Substitutions in a minibinder directed at flagellar FliJ

The target was the flagellar FliJ protein from Thiomonas sp. X19.

Target sequence: MKTNVSVIQKLLSQAHEAEQRQAALLAQKKEQYRHALKLLNDLQAHVIHYQQRQHAMGCSVAWGEAQAMRDFIDTLKTTASMQRTEVNRLQSMLDEQTKAWTATRQRVKALEQLVSKRRATAFATQRRREQAELDDWLLHQPSQRAA

Starting binder sequence: DRRRERIEDLASMIAVLLMILRILLRQKREAEEDDDDDEGDVDAVSKAIRRVLRFIAKALPELEDIIED

Computed backbone of the complex, before any changes:
Amino acid sequence: MKTNVSVIQKLLSQAHEAEQRQAALLAQKKEQYRHALKLLNDLQAHVIHYQQRQHAMGCSVAWGEAQAMRDFIDTLKTTASMQRTEVNRLQSMLDEQTKAWTATRQRVKALEQLVSKRRATAFATQRRREQAELDDWLLHQPSQRAA
Amino acid sequence: DRRRERIEDLASMIAVLLMILRILLRQKREAEEDDDDDEGDVDAVSKAIRRVLRFIAKALPELEDIIED
Repeated sequence: MKTNVSVIQKLLSQAHEAEQRQAALLAQKKEQYRHALKLLNDLQAHVIHYQQRQHAMGCSVAWGEAQAMRDFIDTLKTTASMQRTEVNRLQSMLDEQTKAWTATRQRVKALEQLVSKRRATAFATQRRREQAELDDWLLHQPSQRAA
Repeated sequence: DRRRERIEDLASMIAVLLMILRILLRQKREAEEDDDDDEGDVDAVSKAIRRVLRFIAKALPELEDIIED
């Protein structure tokens, strides 16, 4: 007959390990998302920059140079569109990973509370037993019972 | 000053092209690993890669010519 506290503590240890693993996965996904978002922002800034340069060029530049700039800007826009899709995908994965980590965190908290409750109950039971033993000892001391 | 500005401009464009190339190469690798993707996705990425490589091939000799002057 095993105590419930011992079983619950083993479950708590397993829950801590699961939470730590999910926290590491979440941190990795956050860094992937941050990096992907920075690349998208850089690409979008380059689109704006070269569009402004294209506008300035249109008054005083040969047709061949204008076409090359247009093609370069189109390549930037295409790449930015592909990167936006990747950012959206990573954002969805980050949301899922956050939910997974949150679930493991909640399980750890629940098991911690259960351990604390079981320990308090065990302590209270032991205190009652010790008081009853003391009361019994005092009641059965004939030479010291005389008031 | 005008020469230095041209060098900085061309170097910046090459840096952007290399960033784009890295993004596209990653996406090509991921598309090839997913055999369920249609050939159109891989073809579109490969076409973009060739376009970037053509830009780099034009930009590098131009940068070299400016530096030699």

All structures and effects on binding were computational predictions drawn from models of the interface, and none was measured.

The predicted effect of L17N+V52P+F55L on binding was strongly negative. N17 in the binder's first helix and L55 in its second both still met target F72, but position 55 lost target D71. A polar amide against an aromatic ring and a proline within a helix were both plausible costs, although this mutant could not separate them. The starting design was retained.

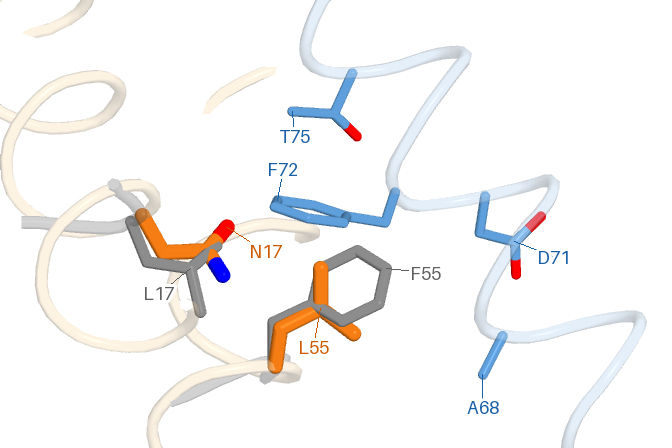
F55L and L17N near target D71 and F72, with old side chains in gray, new ones in orange and target residues in blue. These views use one predicted model apiece and draw its polar contacts as dashes; the description keeps to bonds found in a majority of the models.

Given E30R, the binder was predicted to bind the target better. E30, in the first helix, had placed a negative charge close to target E86. Arginine formed a salt bridge with E86 and lay against target R89, despite their shared positive charge. Relief of the repulsion between the glutamates probably contributed, and this mutant became the best design so far.

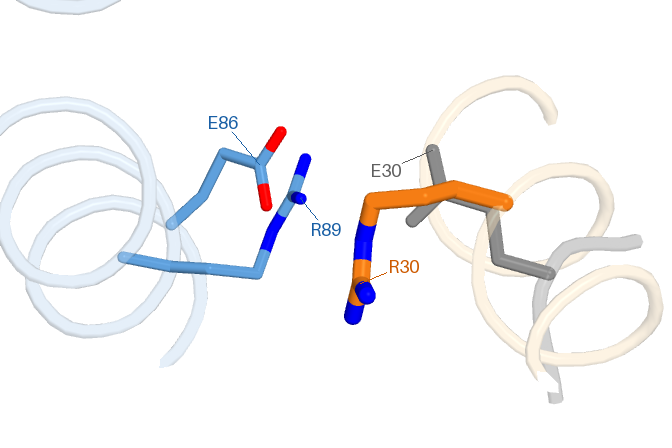
E30R beside target E86 and R89.

The I23T mutant's modelled grip on the target was looser than that of the best design so far. I23 in the first helix had rested against target L39, L43 and T79, whereas threonine no longer reached L43. The smaller, more polar side chain presumably covered this hydrophobic patch less well, and isoleucine was kept.

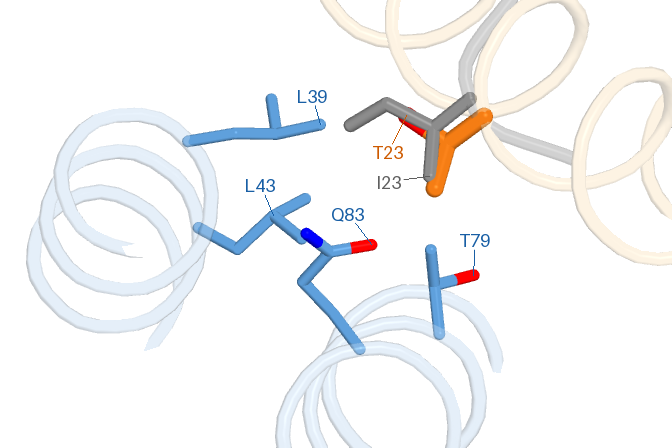
I23T among target L39, L43, T79 and Q83.

The computed effect of L17V was negative, and it was discarded. Valine still touched target F72, but in the second helix binder R51 lost its hydrogen bond to target T75 and binder F55 lost contact with target D71. The shorter, beta-branched residue may have altered how the helices sat on the target.

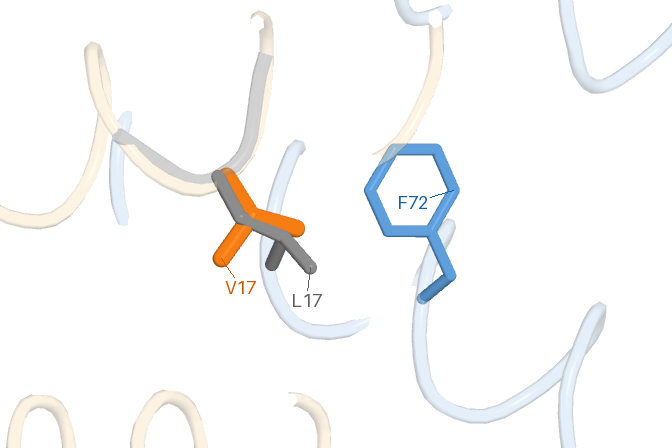
L17V next to target F72.

With D9W+V16S+R30W, the binder was expected to bind far worse, and the mutant was dropped. Previously, binder D9 had contacted target R53, V16 had lain against target H46 and F72, and R30 had paired with target E86. The mutant could not be placed reliably on the target, so no new contacts were available to explain the result or apportion it among the substitutions.

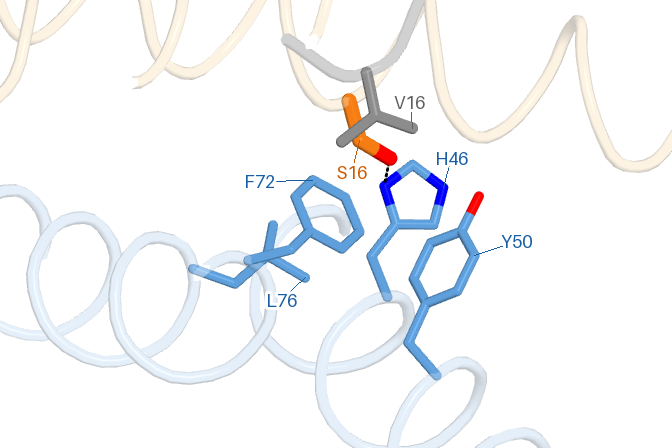
V16S with target H46, Y50, F72 and L76.

The predicted hold of M13V+L17N+I23M was much looser than that of the best design so far, which stood. The contacts offered little explanation: V13 kept target Y50 and F72, N17 kept F72, and M23 added target Q83 to the former partners of isoleucine. L17N had now appeared in two large losses, suggesting that a polar group suited F72 poorly, although it was not tested alone.

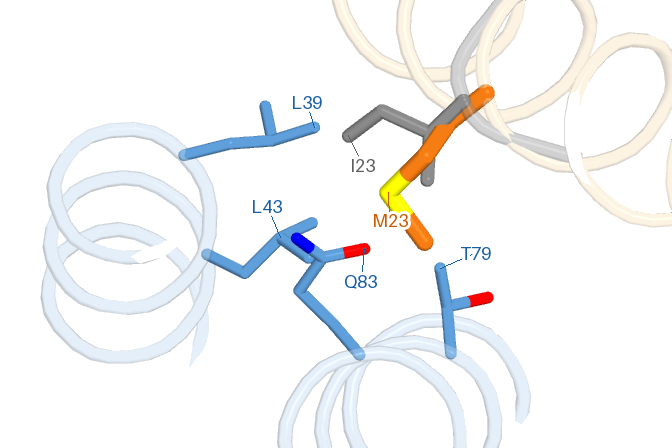
I23M among target L39, L43, T79 and Q83.

The effect of R51K on modelled binding was neutral. Arginine in the second helix had donated a hydrogen bond to target T75, while lysine kept the positive charge but only grazed target D71, D74 and T75. That bond apparently contributed little, and the substitution was not adopted.

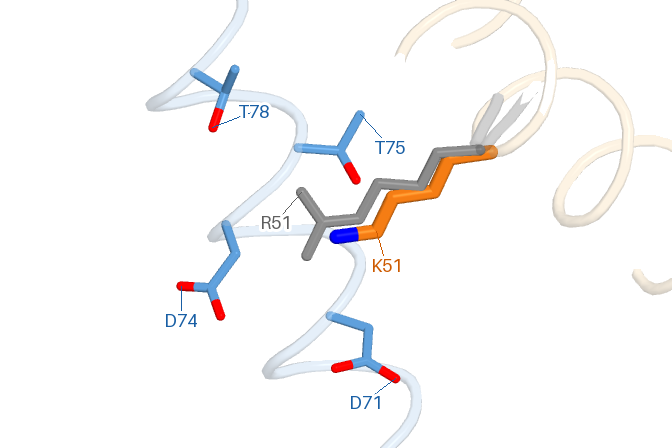
R51K near target D71, D74, T75 and T78.

Given F55L alone, the binder was predicted to bind better. Phenylalanine had contacted target D71 and F72, and leucine retained only D71 in this model. Elsewhere, however, binder L10 gained target A62 and W63, and binder M13 also reached W63. The less bulky side chain may have let the first helix settle against that region. F55L joined E30R in the best design so far, and its benefit pointed to L17N, V52P or both as the source of the first mutant's loss.

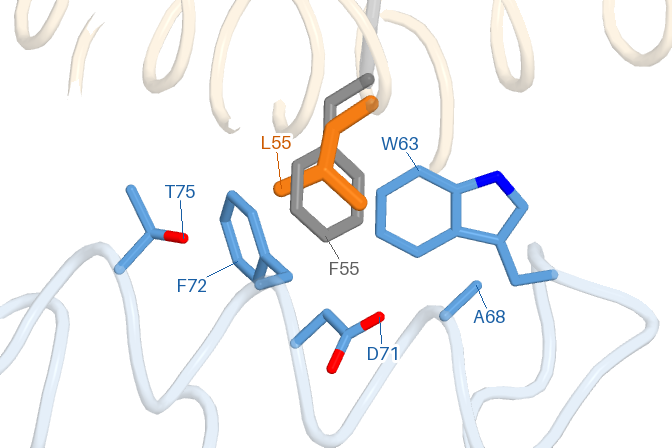
F55L with target W63, A68, D71, F72 and T75.

The V45I mutant's computed grip was neither tighter nor looser than before. Both residues met target M82 from the second helix, and the extra carbon of isoleucine found no new partner. Valine was left in place.

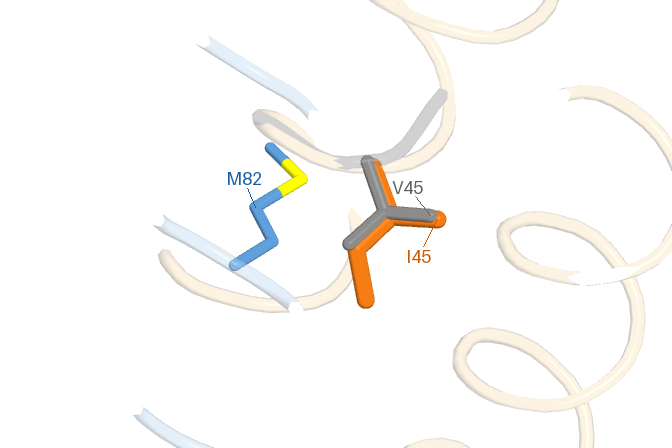
V45I beside target M82.

The predicted effect of M13V+V16E+E62S was strongly negative, and the mutant was rejected. V13 lost the contact that methionine had made with target M69, and S62 only brushed target W63, against which glutamate had rested. E16 formed a hydrogen bond with target H46 but also sat among target Y50, F72 and L76. Burying a charge there probably cost more than the bond returned, though the shortened side chains could also have contributed.

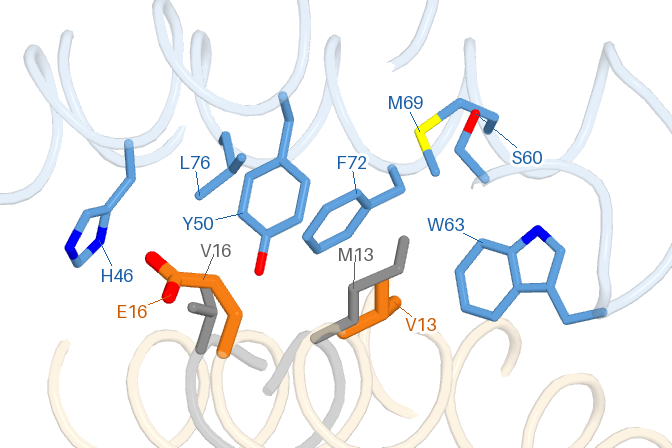
M13V and V16E among target H46, Y50, W63, M69, F72 and L76.

With I20T+R30L+E62K, the binder was expected to bind about as well as before, so nothing was carried forward. T20 kept target T79 but lost T75 and L76, and L30 gave up the salt bridge to target E86. K62 gained a hydrogen bond to the backbone of target W63, while binder L10 lost contact with that residue. Gains and losses may have cancelled, or avoiding a negative charge at position 30 may have mattered more than the salt bridge itself.

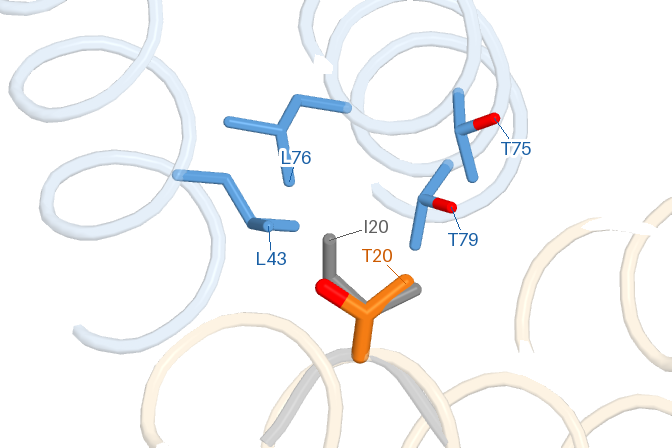
I20T near target L43, T75, L76 and T79.

The M19F mutant's modelled hold was essentially unchanged. Methionine in the first helix had touched target L43, and the aromatic ring extended to target L39, D42 and H46 as well. Binder V16 meanwhile lost target L76, which may have offset the broader coverage. Methionine was kept.

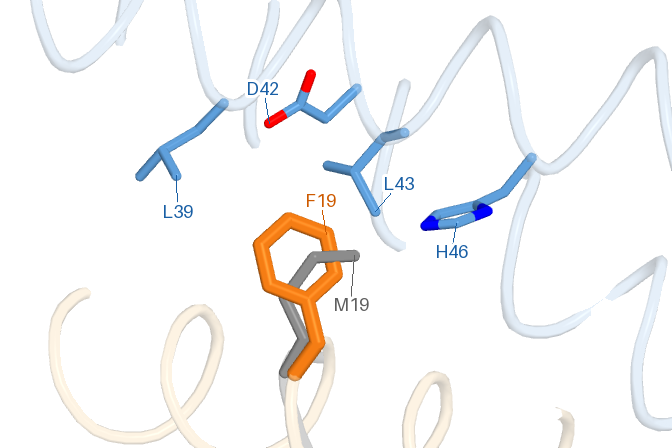
M19F with target L39, D42, L43 and H46.

The computed effect of R51Q was neutral. In the model of the best design so far, R51 formed salt bridges with target D71 and D74 and a hydrogen bond with target T75, whereas glutamine simply leaned on T75. Such polar links often yield little when water can replace them, which could explain the tolerance of both lysine and glutamine. Arginine remained.

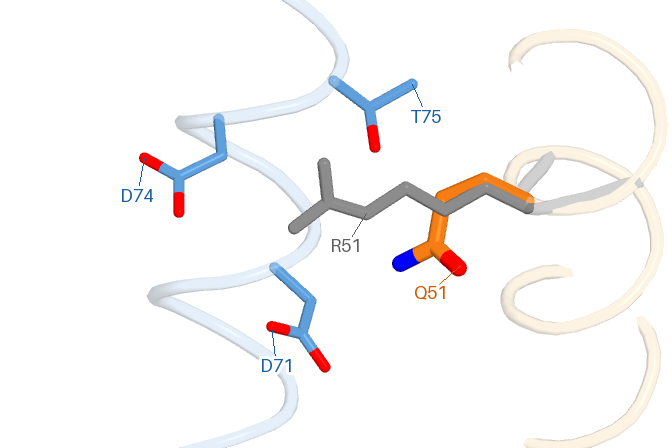
R51Q near target D71, D74 and T75.

Given D9L, the binder was predicted to bind no differently, and the substitution was set aside. Leucine exchanged the salt bridge with target R53 for packing against target Y50, R53 and M69. Binder E8 took over the pairing with R53, and binder S12 and V16 gained contacts with Y50. However, binder L10 and M13 lost target W63, and L10 also lost target A62, so one set of contacts appeared to have been traded for another.

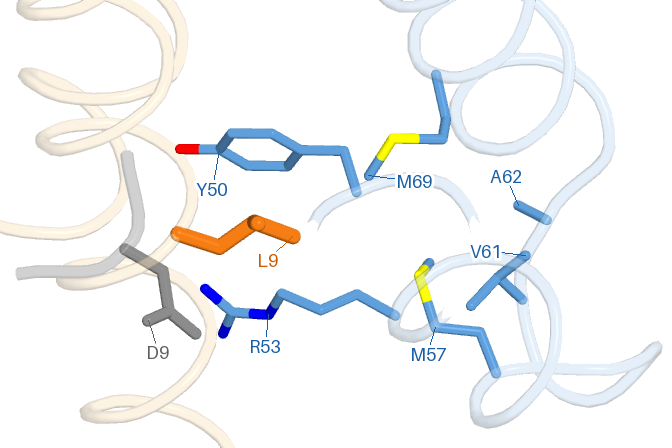
D9L with target Y50, R53, A62 and M69.

The predicted grip of Q27L+V45I+E62V was tighter than before. L27 in the first helix gave up a hydrogen bond to target Q83 and lay against target M82 and E86. I45 stayed on M82, and V62 had only a marginal contact with target W63, where glutamate had rested. Binder R6 gained hydrogen bonds to the backbone of target V61 and A62. These bonds, or a more hydrophobic setting for M82, may have helped, but no single substitution could be credited, and V45I alone had been neutral. All three entered the best design so far.

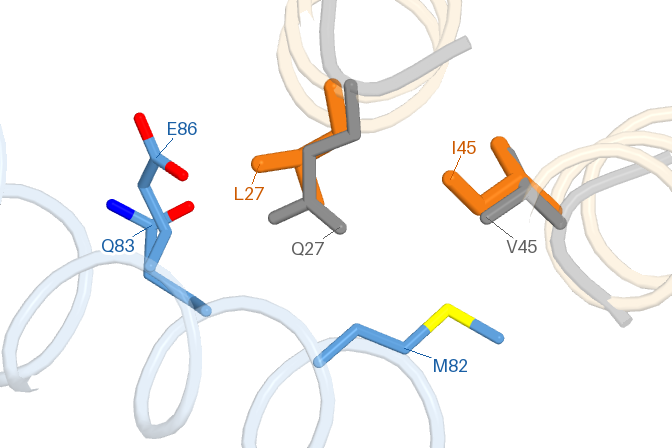
Q27L and V45I around target M82, Q83 and E86.

The effect of R3K+I56L+K58E on predicted binding was neutral, and the mutant was not retained. Binder positions 3 and 56 had no persistent contact with the target before or after. The charge reversal at position 58 removed a salt bridge to target E65, while binder R6 lost its bond to target V61 and binder L55 lost target F72. These losses did not account for the unchanged result, and suggested that the salt bridge was dispensable.

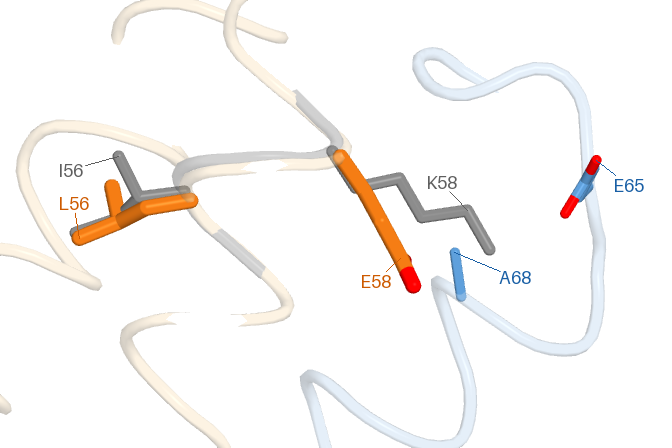
K58E and I56L with target E65 and A68.

With S12Y+L27A+L55K, the binder was expected to bind far worse, and the best design so far stood. Serine had only skimmed target Y50, whereas Y12 lay against it and formed a hydrogen bond with target H46. However, A27 scarcely reached target M82, K55 lost the close fit of leucine against target W63, D71 and F72, and binder R6 lost its bonds to the target backbone. Removing the leucines, with a charge introduced near aromatic rings, was a plausible cause, although a cost from the tyrosine was not excluded.

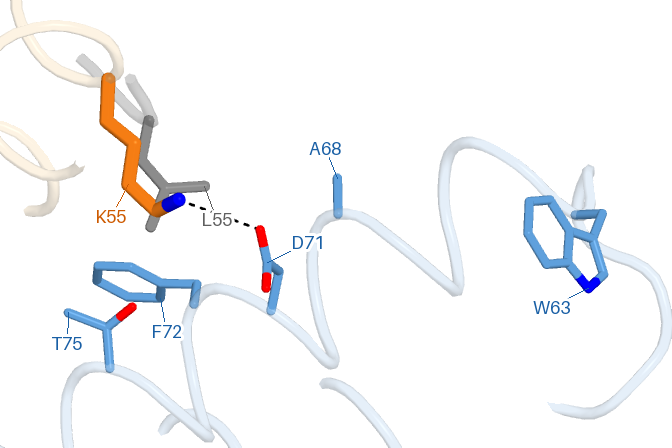
L55K with target W63, A68, D71, F72 and T75.

When R51Q was made again in the updated design, the modelled grip was once more no tighter or looser. Glutamine lost the hydrogen bond to target T75 and made only glancing contact with target D71 and T75. This supported a minor role for that bond, and arginine was kept.

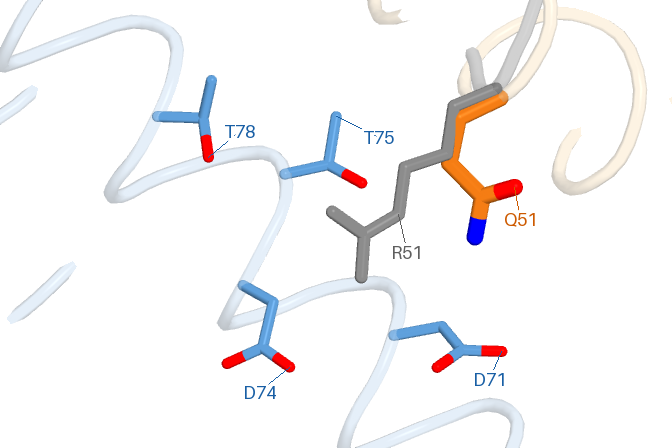
R51Q near target D71, D74, T75 and T78.

The best design overall carried Q27L+E30R+V45I+F55L+E62V. It was predicted to bind far better than the starting design, and its interface was modelled with confidence.

Final binder sequence: DRRRERIEDLASMIAVLLMILRILLRLKRRAEEDDDDDEGDVDAISKAIRRVLRLIAKALPVLEDIIED

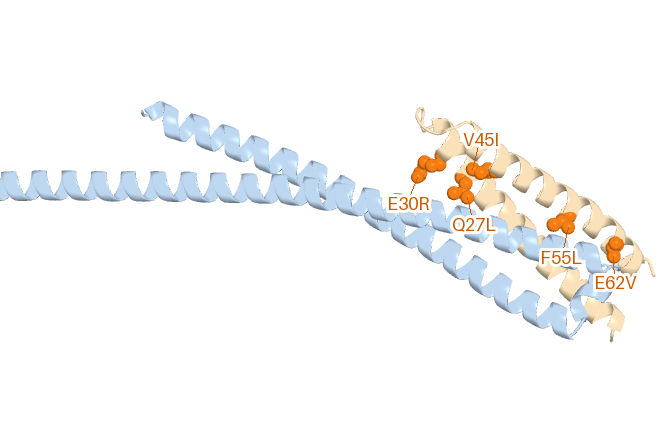
The whole final complex, with the target in pale blue, the binder in pale orange and side chains that differ from the start as orange spheres.

Overall, the predictions favored a continuous hydrophobic face on the binder's first helix. Binder M13, V16 and L17 surrounded target F72, L10 and M13 met target W63, and I23 covered target L39, L43 and T79. Single substitutions supported leucine over valine at position 17, isoleucine over threonine at 23, and leucine over phenylalanine at 55 in the second helix. Opposite target E86, binder position 30 favored arginine over glutamate. Hydrophobic L27 and I45 around target M82 were favored as part of a group with V62, accompanied by hydrogen bonds from binder R6 to the target backbone.

The predictions were more tolerant at binder positions 9, 51 and 58, where salt bridges could be given up without a net cost, and a larger side chain at 19 brought no gain. They argued against shrinking the central hydrophobic residues or placing an acid at position 30. On the less certain evidence of combined substitutions, they also disfavored polar or charged residues at binder positions 16, 17 and 55, alanine at 27, and proline at 52 within the second helix.